# Editing a nanobody against a bacterial leucine-rich repeat protein

Target, a bacterial leucine-rich repeat domain-containing protein (possibly one domain of it): MRLPQKNERWQELTIHQEVQDETSPGWIRLLELVDEAAADGREVFEPLTNMPPEHSIQIVTLPPSISKLKQVKRLVLYGSSLVRIPPEIGDMTSLKDFSPYTSYRLHWFPYEIRRCKNLRSSVVSTRAIYGNYKFRPPFPALPQHSTLLRPKTCSMCDREFSEAPLQRWTSRRMGSDIVPLLIHACSDECLDSIKDAPDGYVKRPHRGGPGLQQPPPLR

Starting nanobody: QVQLVETGGGLVQPGGSLKLSCAASGSSFSDYSLGWYRQAPGKQRELVATMTTVGMIKSEDSVKGRFTISRDNAKNTVYLQMNSLKPEDTAVYYCNAYIFLDPDADYWGQGTQVTVSS

The two are predicted to dock like this:
């Protein structure tokens, strides 16, 4: 089955490069909310729901301090302006429900989300994610030189990088969707250890881009 | 490691009903999300219905209102109740069990044939 439509804008599709303004009131408030949630051990974290809209639109990622949220079971990011989820989401080891629904600028997730072994429920915006089964948008080409996407450690072995990481896309099942994950690997050996993506997706880790041929979609 | 075995397929007339069963062997059945898929001759496999461990259900539009997925954790079994069957429902039906984001925990049965014809 072929995609039902072609979209010429997909030839220009790129990963969002917005830099988080860490001086913005929204960001400063978010840092406080994360620290409060870590301190009180809350199970439900909805940091953006009670912010004024003028503050929440300033937030394009989450802080690395979410790694402290060891008891949060539900992360609600409804209607956010986020363009990135940081790899530290993988340290939220109690996470069961990940709800970024209607976050239409959130097109991909870090490979480290796999570390959330308790994840059992998720609602993503299918139309927003790269390679989705409904519209089959392309995966954008991965930038060789951007440091904005670089985590401190390898997605696979968790060792600190001594050189620029190898960036690759893969796809994994999360709920009723196949979601794009971004890998940062320290070596070809770590890349080779990554298992194939599900049927209907490019099997091996890849760099995306206009030359990528995607197989017919499966759900 | 999980093994899945589908039963309950067969020949049925249009408008009829069937109930498919998928028995799982192995540990931790309650940890798996479950699904039913189907593949008609010459076509790609398609989703019929899925159910997460917390009971979220998603079904293909063409089967909504006619097909119901359910699970019985005590029996390690997932079911597909199929009502108001149509010739276009003819396919091999596969059971699937998986854990979110885990490529090593994604298991499929060998399938059971459902044929809807007079």
């Amino acid at each position: 089955m072929r995609l039902p439509q072609k979209n010429e804008r997909w030839q220009e599709l790129t990963i969002h490069q917005e830099v988080q303004d860490e001086t913005s009131p929204g960001w400063i408030r978010l840092l406080e909310l994360v620290d409060e949630a870590a301190a009180d051990g809350r199970e439900v974290f909805e940091p953006l729901t009670n912010m004024p809209p003028e503050h929440s639109i300033q937030i394009v990622t989450l802080p690395p301090s979410i790694s402290k949220l060891k008891q949060v079971k539900r992360l609600v990011l409804y209607g956010s302006s986020l363009v990135r989820i940081p790899p530290e989401i993988g340290d939220m080891t109690s996470l069961k429900d990940f709800s970024p629904y209607t976050s239409y600028r959130l097109h991909w997730f870090p490979y480290e989300i796999r570390r959330c072994k308790n994840l059992r429920s998720s609602v993503v915006s299918t139309r927003a994610i790269y390679g989705n089964y409904k519209f089959r948008p392309p995966f954008p080409a991965l930038p060789q030189h951007s440091t904005l996407l670089r985590p401190k450690t390898c997605s696979m072995c968790d060792r600190e990088f001594s050189e620029a990481p190898l960036q690759r896309w893969t796809s994994r099942r999360m709920g009723s969707d196949i979601v794009p994950l971004l890998i940062h690997a320290c070596s070809d050996e770590c890349l080779d250890s990554i298992k194939d993506a599900p049927d209907g997706y490019v099997k091996r880790p890849h760099r995306g881009g206009p030359g990528l041929q995607q197989p017919p979609p499966l759900r | 490691q999980v093994q899945l075995v589908e039963t309950g397929g067969g020949l049925v007339q249009p408008g009829g009903s069937l109930k498919l069963s998928c028995a799982a062997s192995g540990s931790s059945f309650s940890d798996y999300s479950l699904g039913w898929y189907r593949q008609a001759p010459g076509k790609q496999r398609e989703l019929v219905a899925t159910m997460t461990t917390v009971g979220m259900i998603k079904s293909e539009d063409s089967v909504k209102g006619r097909f119901t997925i359910s699970r019985d954790n005590a029996k390690n079994t997932v079911y597909l109740q199929m009502n108001s069957l149509k010739p276009e429902d003819t396919a091999v039906y596969y059971c699937n069990a998986y854990i979110f984001l885990d490529p090593d925990a994604d298991y499929w049965g060998q399938g059971t044939q459902v044929t809807v014809s007079s």

Residues are numbered sequentially along each chain, without an antibody numbering scheme. The target's site includes helical I113 and R114, strand residues S121–V123 and R172–M174, and loop residues such as K96, L119, R120, G175, S176, K195 and R219. The nanobody meets it mainly through CDR3, with help from CDR2 and the framework.

All structures and binding outcomes here are computed, not measured. Each variant edits the current lead, the best design so far, beginning with the starting nanobody.

## F100L/D104N

In CDR3, F100 lies against the target's L119–S121, M174 and G175, while D104 forms a salt bridge with target K195. The variant is predicted to underperform the current lead and is dropped. It docks differently, with L100 beside target N7, R9, W10 and L13, and N104 grazing target F135. Losing the ring, the charge or both may undermine the original placement.

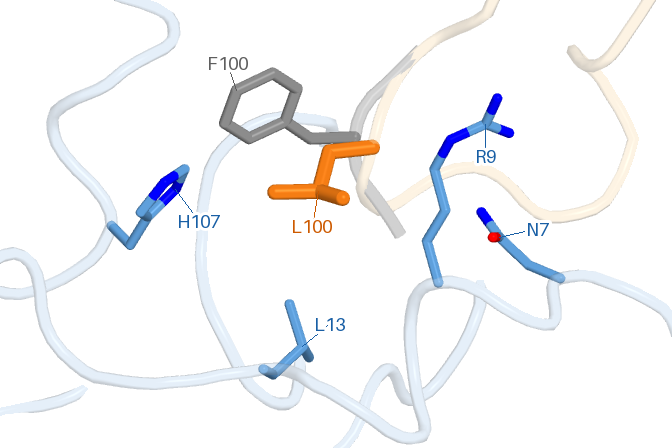
F100L near target N7, R9, L13 and H107, with the old binder overlaid on the new pose (old side chain gray, new orange, target blue). These views use one predicted model apiece and draw its polar contacts as dashes; the discussion ignores those that don't recur across predictions.

## Y98R

CDR3's Y98 rests against target R173 and hydrogen-bonds to the backbone of target G175. The edit sharply weakens predicted binding and is discarded. No reliable pose emerges, plausibly because a positive charge replaces a ring next to a target arginine.

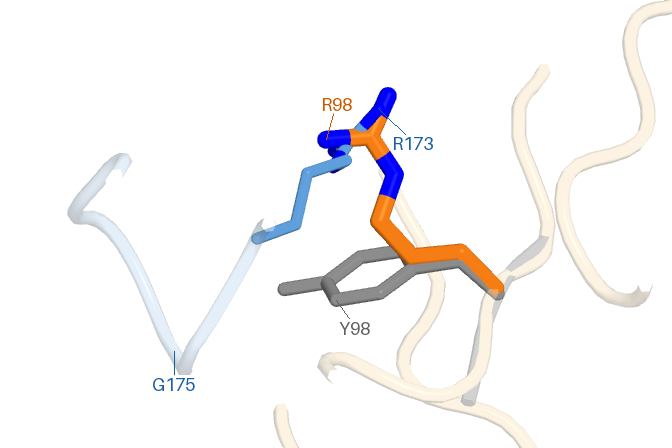
Y98R overlaid on the earlier pose, with target R173 and G175.

## P103D

P103, in CDR3, contacts target R172 and K195. Of the two designs, the current lead is by far the better predicted binder, and it stays. The variant cannot be placed with confidence. Although aspartate suits positive neighbors in principle, proline's restraint on the loop may matter more.

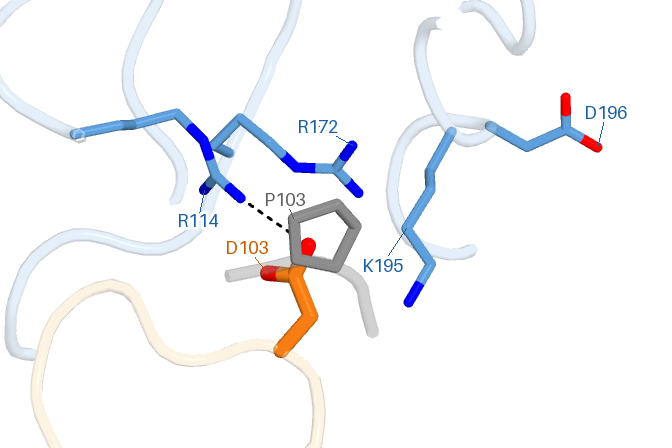
P103D with target R114, R172, K195 and D196.

## T52D/D106W

CDR2's T52 brushes target R120, and CDR3's D106 makes a salt bridge with target R173. This variant is predicted to fall far short of the current lead and is set aside. Its pose is uncertain. Replacing a charge partner with a bulky ring is a plausible cause, but T52D could also contribute.

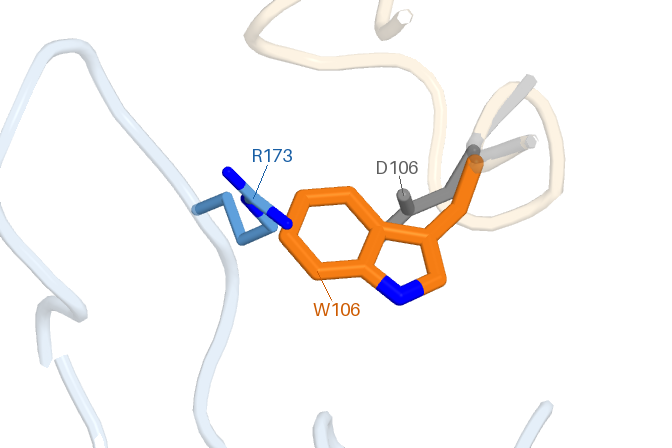
D106W overlaid on the earlier pose, with target R173.

## K58N/Y98F

CDR2's K58 touches target S176 and R219, bringing like charges close together. Y98 contacts target R173 and G175, the latter through a hydrogen bond. The edits strengthen predicted binding, and the variant becomes the current lead.

N58 hydrogen-bonds to target S176, while F98 keeps a ring against target R173 and G175 without the hydroxyl. Binder D104 also settles closer against target K195. Relief of charge repulsion is a reasonable explanation, though neither edit is tested alone.

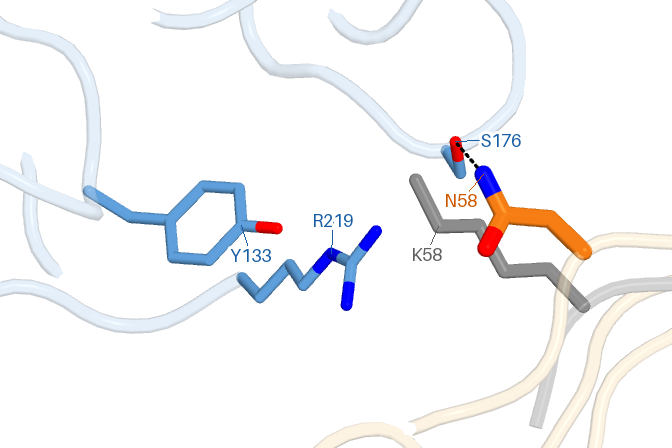
K58N with target Y133, S176 and R219.

## F100A

In the current lead, F100 spans the target's L119–S122, M174 and G175. Compared with this variant, the current lead is expected to bind much better, so phenylalanine stays. Alanine yields no dependable pose. Its methyl group presumably cannot fill the space between these target segments, suggesting that the ring is an anchor.

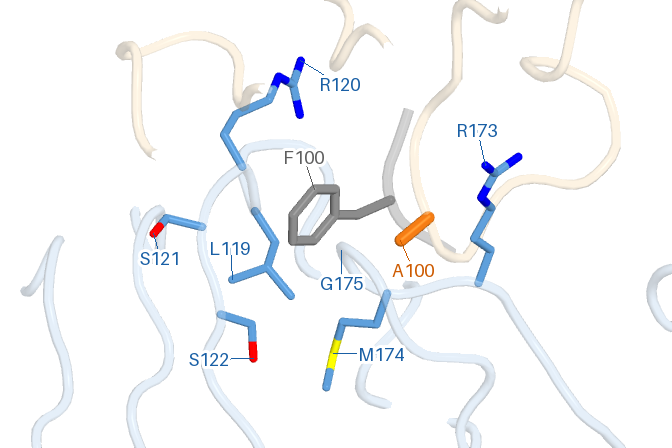
F100A overlaid on the earlier pose, with target L119–S122 and R173–G175.

## T53S

CDR2's T53 sits against target R120. The variant outperforms the current lead in the prediction and replaces it. S53 only skims that arginine, and the binder loses the contact of F100 with target S122 and the close fit of D104 against target K195. These contacts do not explain the gain.

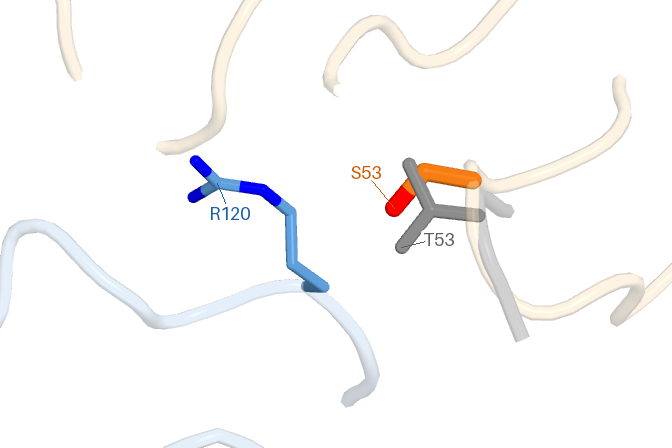
T53S with target R120.

## D31N

D31, in CDR1, hydrogen-bonds through its backbone to target R120. The edit leaves predicted binding about as it is and is not kept. N31 makes the same bond, which probably explains why the side chain's charge matters little.

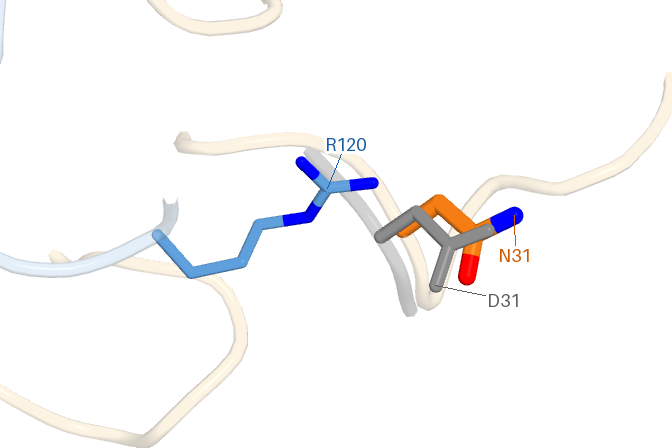
D31N with target R120.

## T50I/V54T

Both CDR2 residues make only glancing contact, T50 with target S176 and V54 with target K96, R120 and S121. The better predicted binder is the variant, which becomes the current lead.

I50 and T54 now fit closely against those same neighbors. Isoleucine offers more nonpolar surface, while threonine keeps valine's branched shape and adds a hydroxyl suited to polar surroundings. Either edit, or both, could account for the gain.

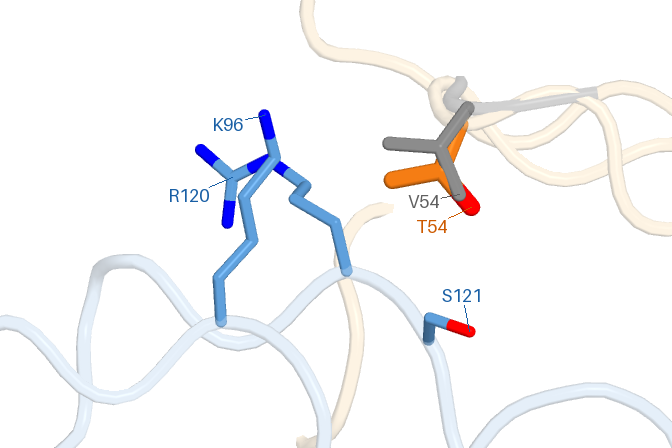
V54T with target K96, R120 and S121.

## I50W

The newly installed I50 rests against target S176. The tryptophan variant is modelled to underperform the current lead, so isoleucine remains. W50 reaches target G175 as well, and binder D106 lies closer against target R173. However, binder T54 loses its fit against target R120 and S121, and binder M56 leaves target S121. The large ring seems to displace the rest of CDR2.

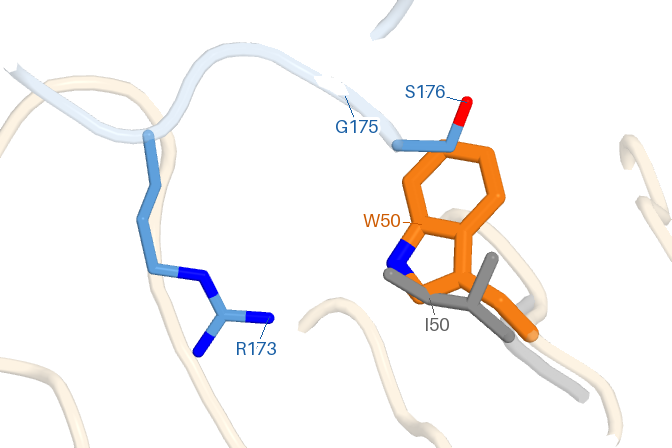
I50W with target R173, G175 and S176.

## D104S

CDR3's D104 still forms its salt bridge with target K195. Predicted binding is essentially unchanged by the edit, which is not carried forward. S104 has only a faint contact with the lysine, so the bridge appears dispensable, perhaps because water competes for both charges. This hints that F100L was the more disruptive edit in F100L/D104N.

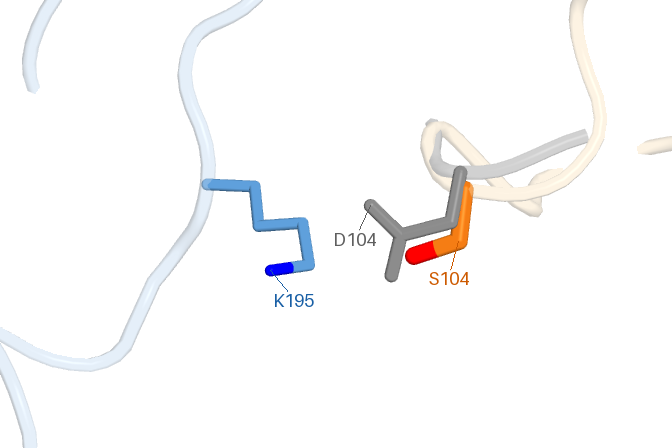
D104S with target K195.

## F98T/P103D

In CDR3, F98 lies against target R173 and G175, and P103 against target R172 and K195. The current lead is much the stronger predicted binder and is retained. The variant finds no convincing pose. P103D alone did the same in an earlier design, so the effect of F98T cannot be read from this pair.

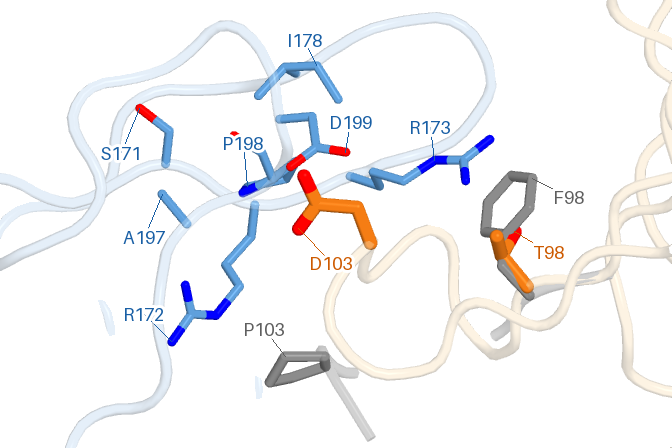
F98T/P103D overlaid on the earlier pose, with target S171–R173, I178 and A197–D199.

## S53R

CDR2's S53 lightly touches target R120. The variant is computed to perform far worse than the current lead and is dropped. R53 presses against that arginine, while binder D31 loses its backbone bond to it and binder T54 slips from target S121. Repulsion and crowding are likely causes, consistent with serine faring better than threonine here.

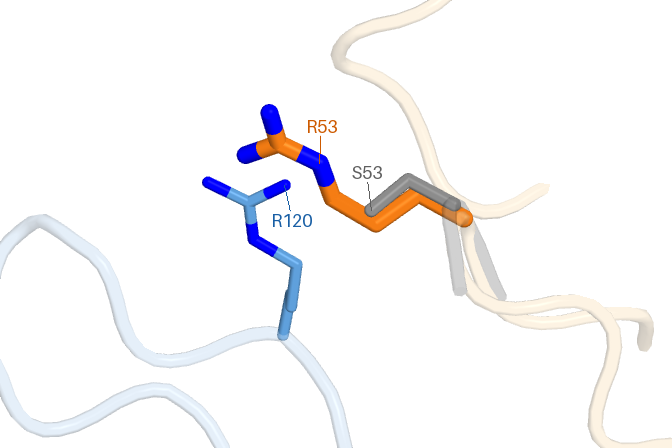
S53R with target R120.

## F100H/L101F

F100 covers the target's L119–S121, M174 and G175. Its CDR3 neighbor L101 contacts target I113, R114 and M174 and makes a backbone-to-backbone hydrogen bond with target R173. The edits greatly weaken predicted binding, and neither is kept. No trustworthy pose results. Histidine may be too polar for this patch, or phenylalanine too bulky for leucine's place, and the pair cannot distinguish the two.

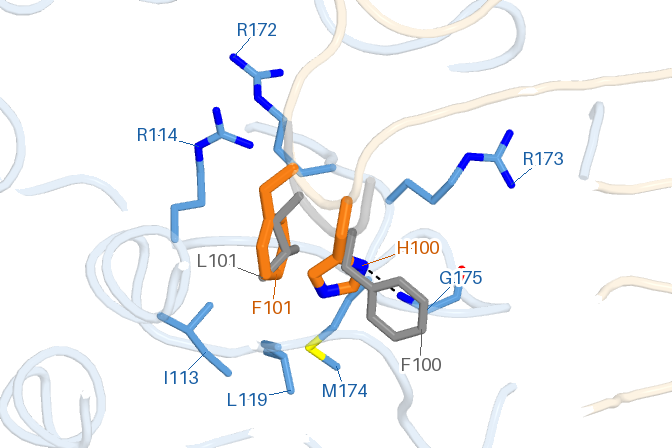
F100H/L101F with target I113, R114, L119 and R172–G175.

## T54S/F98Y

CDR2's T54 fits against target K96, R120 and S121, and CDR3's F98 against target R173 and G175. Of the two designs, the prediction favors the current lead, which stays.

S54 touches target R120 and hydrogen-bonds to its backbone, but loses target K96 and S121. Y98 regains its bond to the backbone of target G175, and binder D31 gains a salt bridge with target R120. The new polar bonds may not repay the lost packing, although either edit could be responsible.

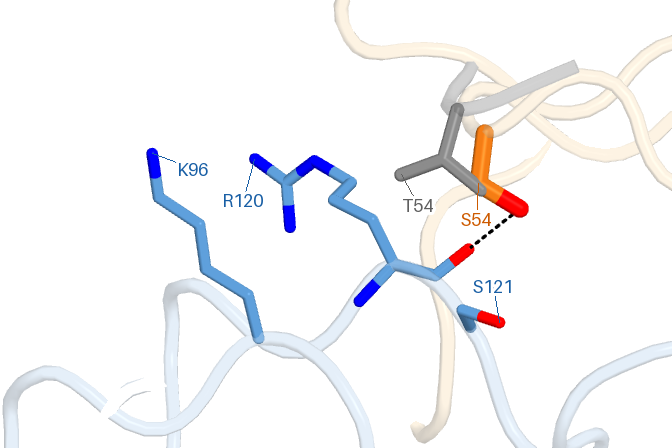
T54S with target K96, R120 and S121.

## N58Y

CDR2's N58 lies against target S176 and now hydrogen-bonds to both it and target R219. The variant is predicted to perform much like the current lead and is not adopted. Y58 contacts target G175 and S176 and bonds to the backbone of target S122, while binder F98 loses touch with target G175. The gains and losses appear to balance.

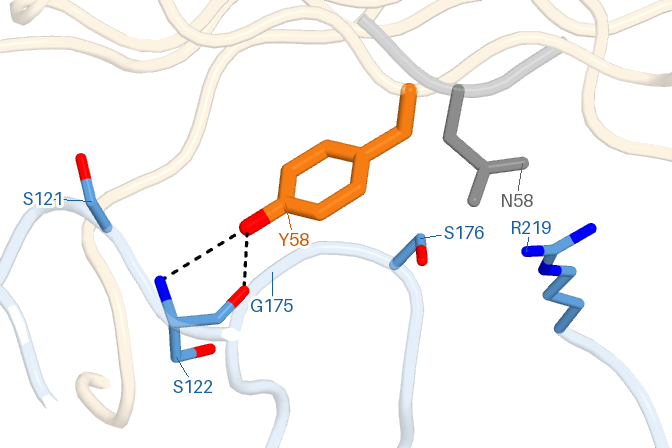
N58Y with target S121, S122, G175, S176 and R219.

## The resulting design

The best design overall carries T50I/T53S/V54T/K58N/Y98F. It is predicted to bind far better than the starting nanobody, with a confidently modelled interface.

Final sequence: QVQLVETGGGLVQPGGSLKLSCAASGSSFSDYSLGWYRQAPGKQRELVAIMTSTGMINSEDSVKGRFTISRDNAKNTVYLQMNSLKPEDTAVYYCNAFIFLDPDADYWGQGTQVTVSS

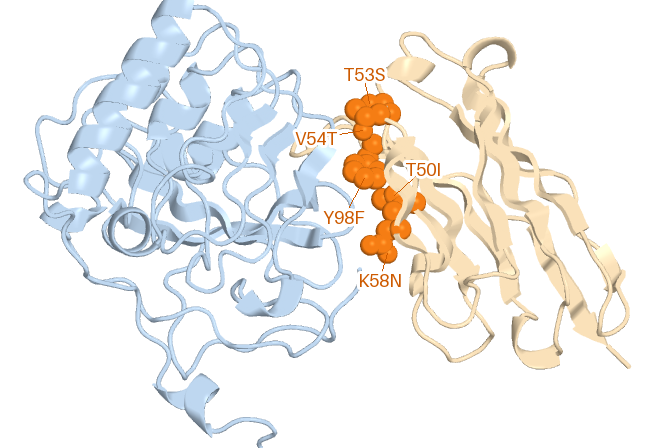
The final complex, with the target pale blue, the binder pale orange and side chains that differ from the start as orange spheres.

## What this target wants

The predictions favor a CDR3 built around nonpolar side chains: a ring at 98 against target R173 and G175, phenylalanine at 100 between target L119–S121 and M174, and proline at 103. Binder L101 and D106 are best retained, though each was changed only alongside another edit. D106 pairs with target R173, which also hydrogen-bonds to binder Y37 and N96. The charges at binder positions 31 and 104 appear optional.

In CDR2, the predictions favor modest, uncharged residues: serine at 53 beside target R120, and the combination of isoleucine at 50 and threonine at 54. At 58, asparagine and tyrosine serve about equally.

They argue against positive side chains facing the target's arginines, tryptophan at 50, a small residue at 100 and aspartate at 103. On this arginine-rich surface, predicted binding seems to depend more on fit and avoiding repulsion than on adding polar bonds.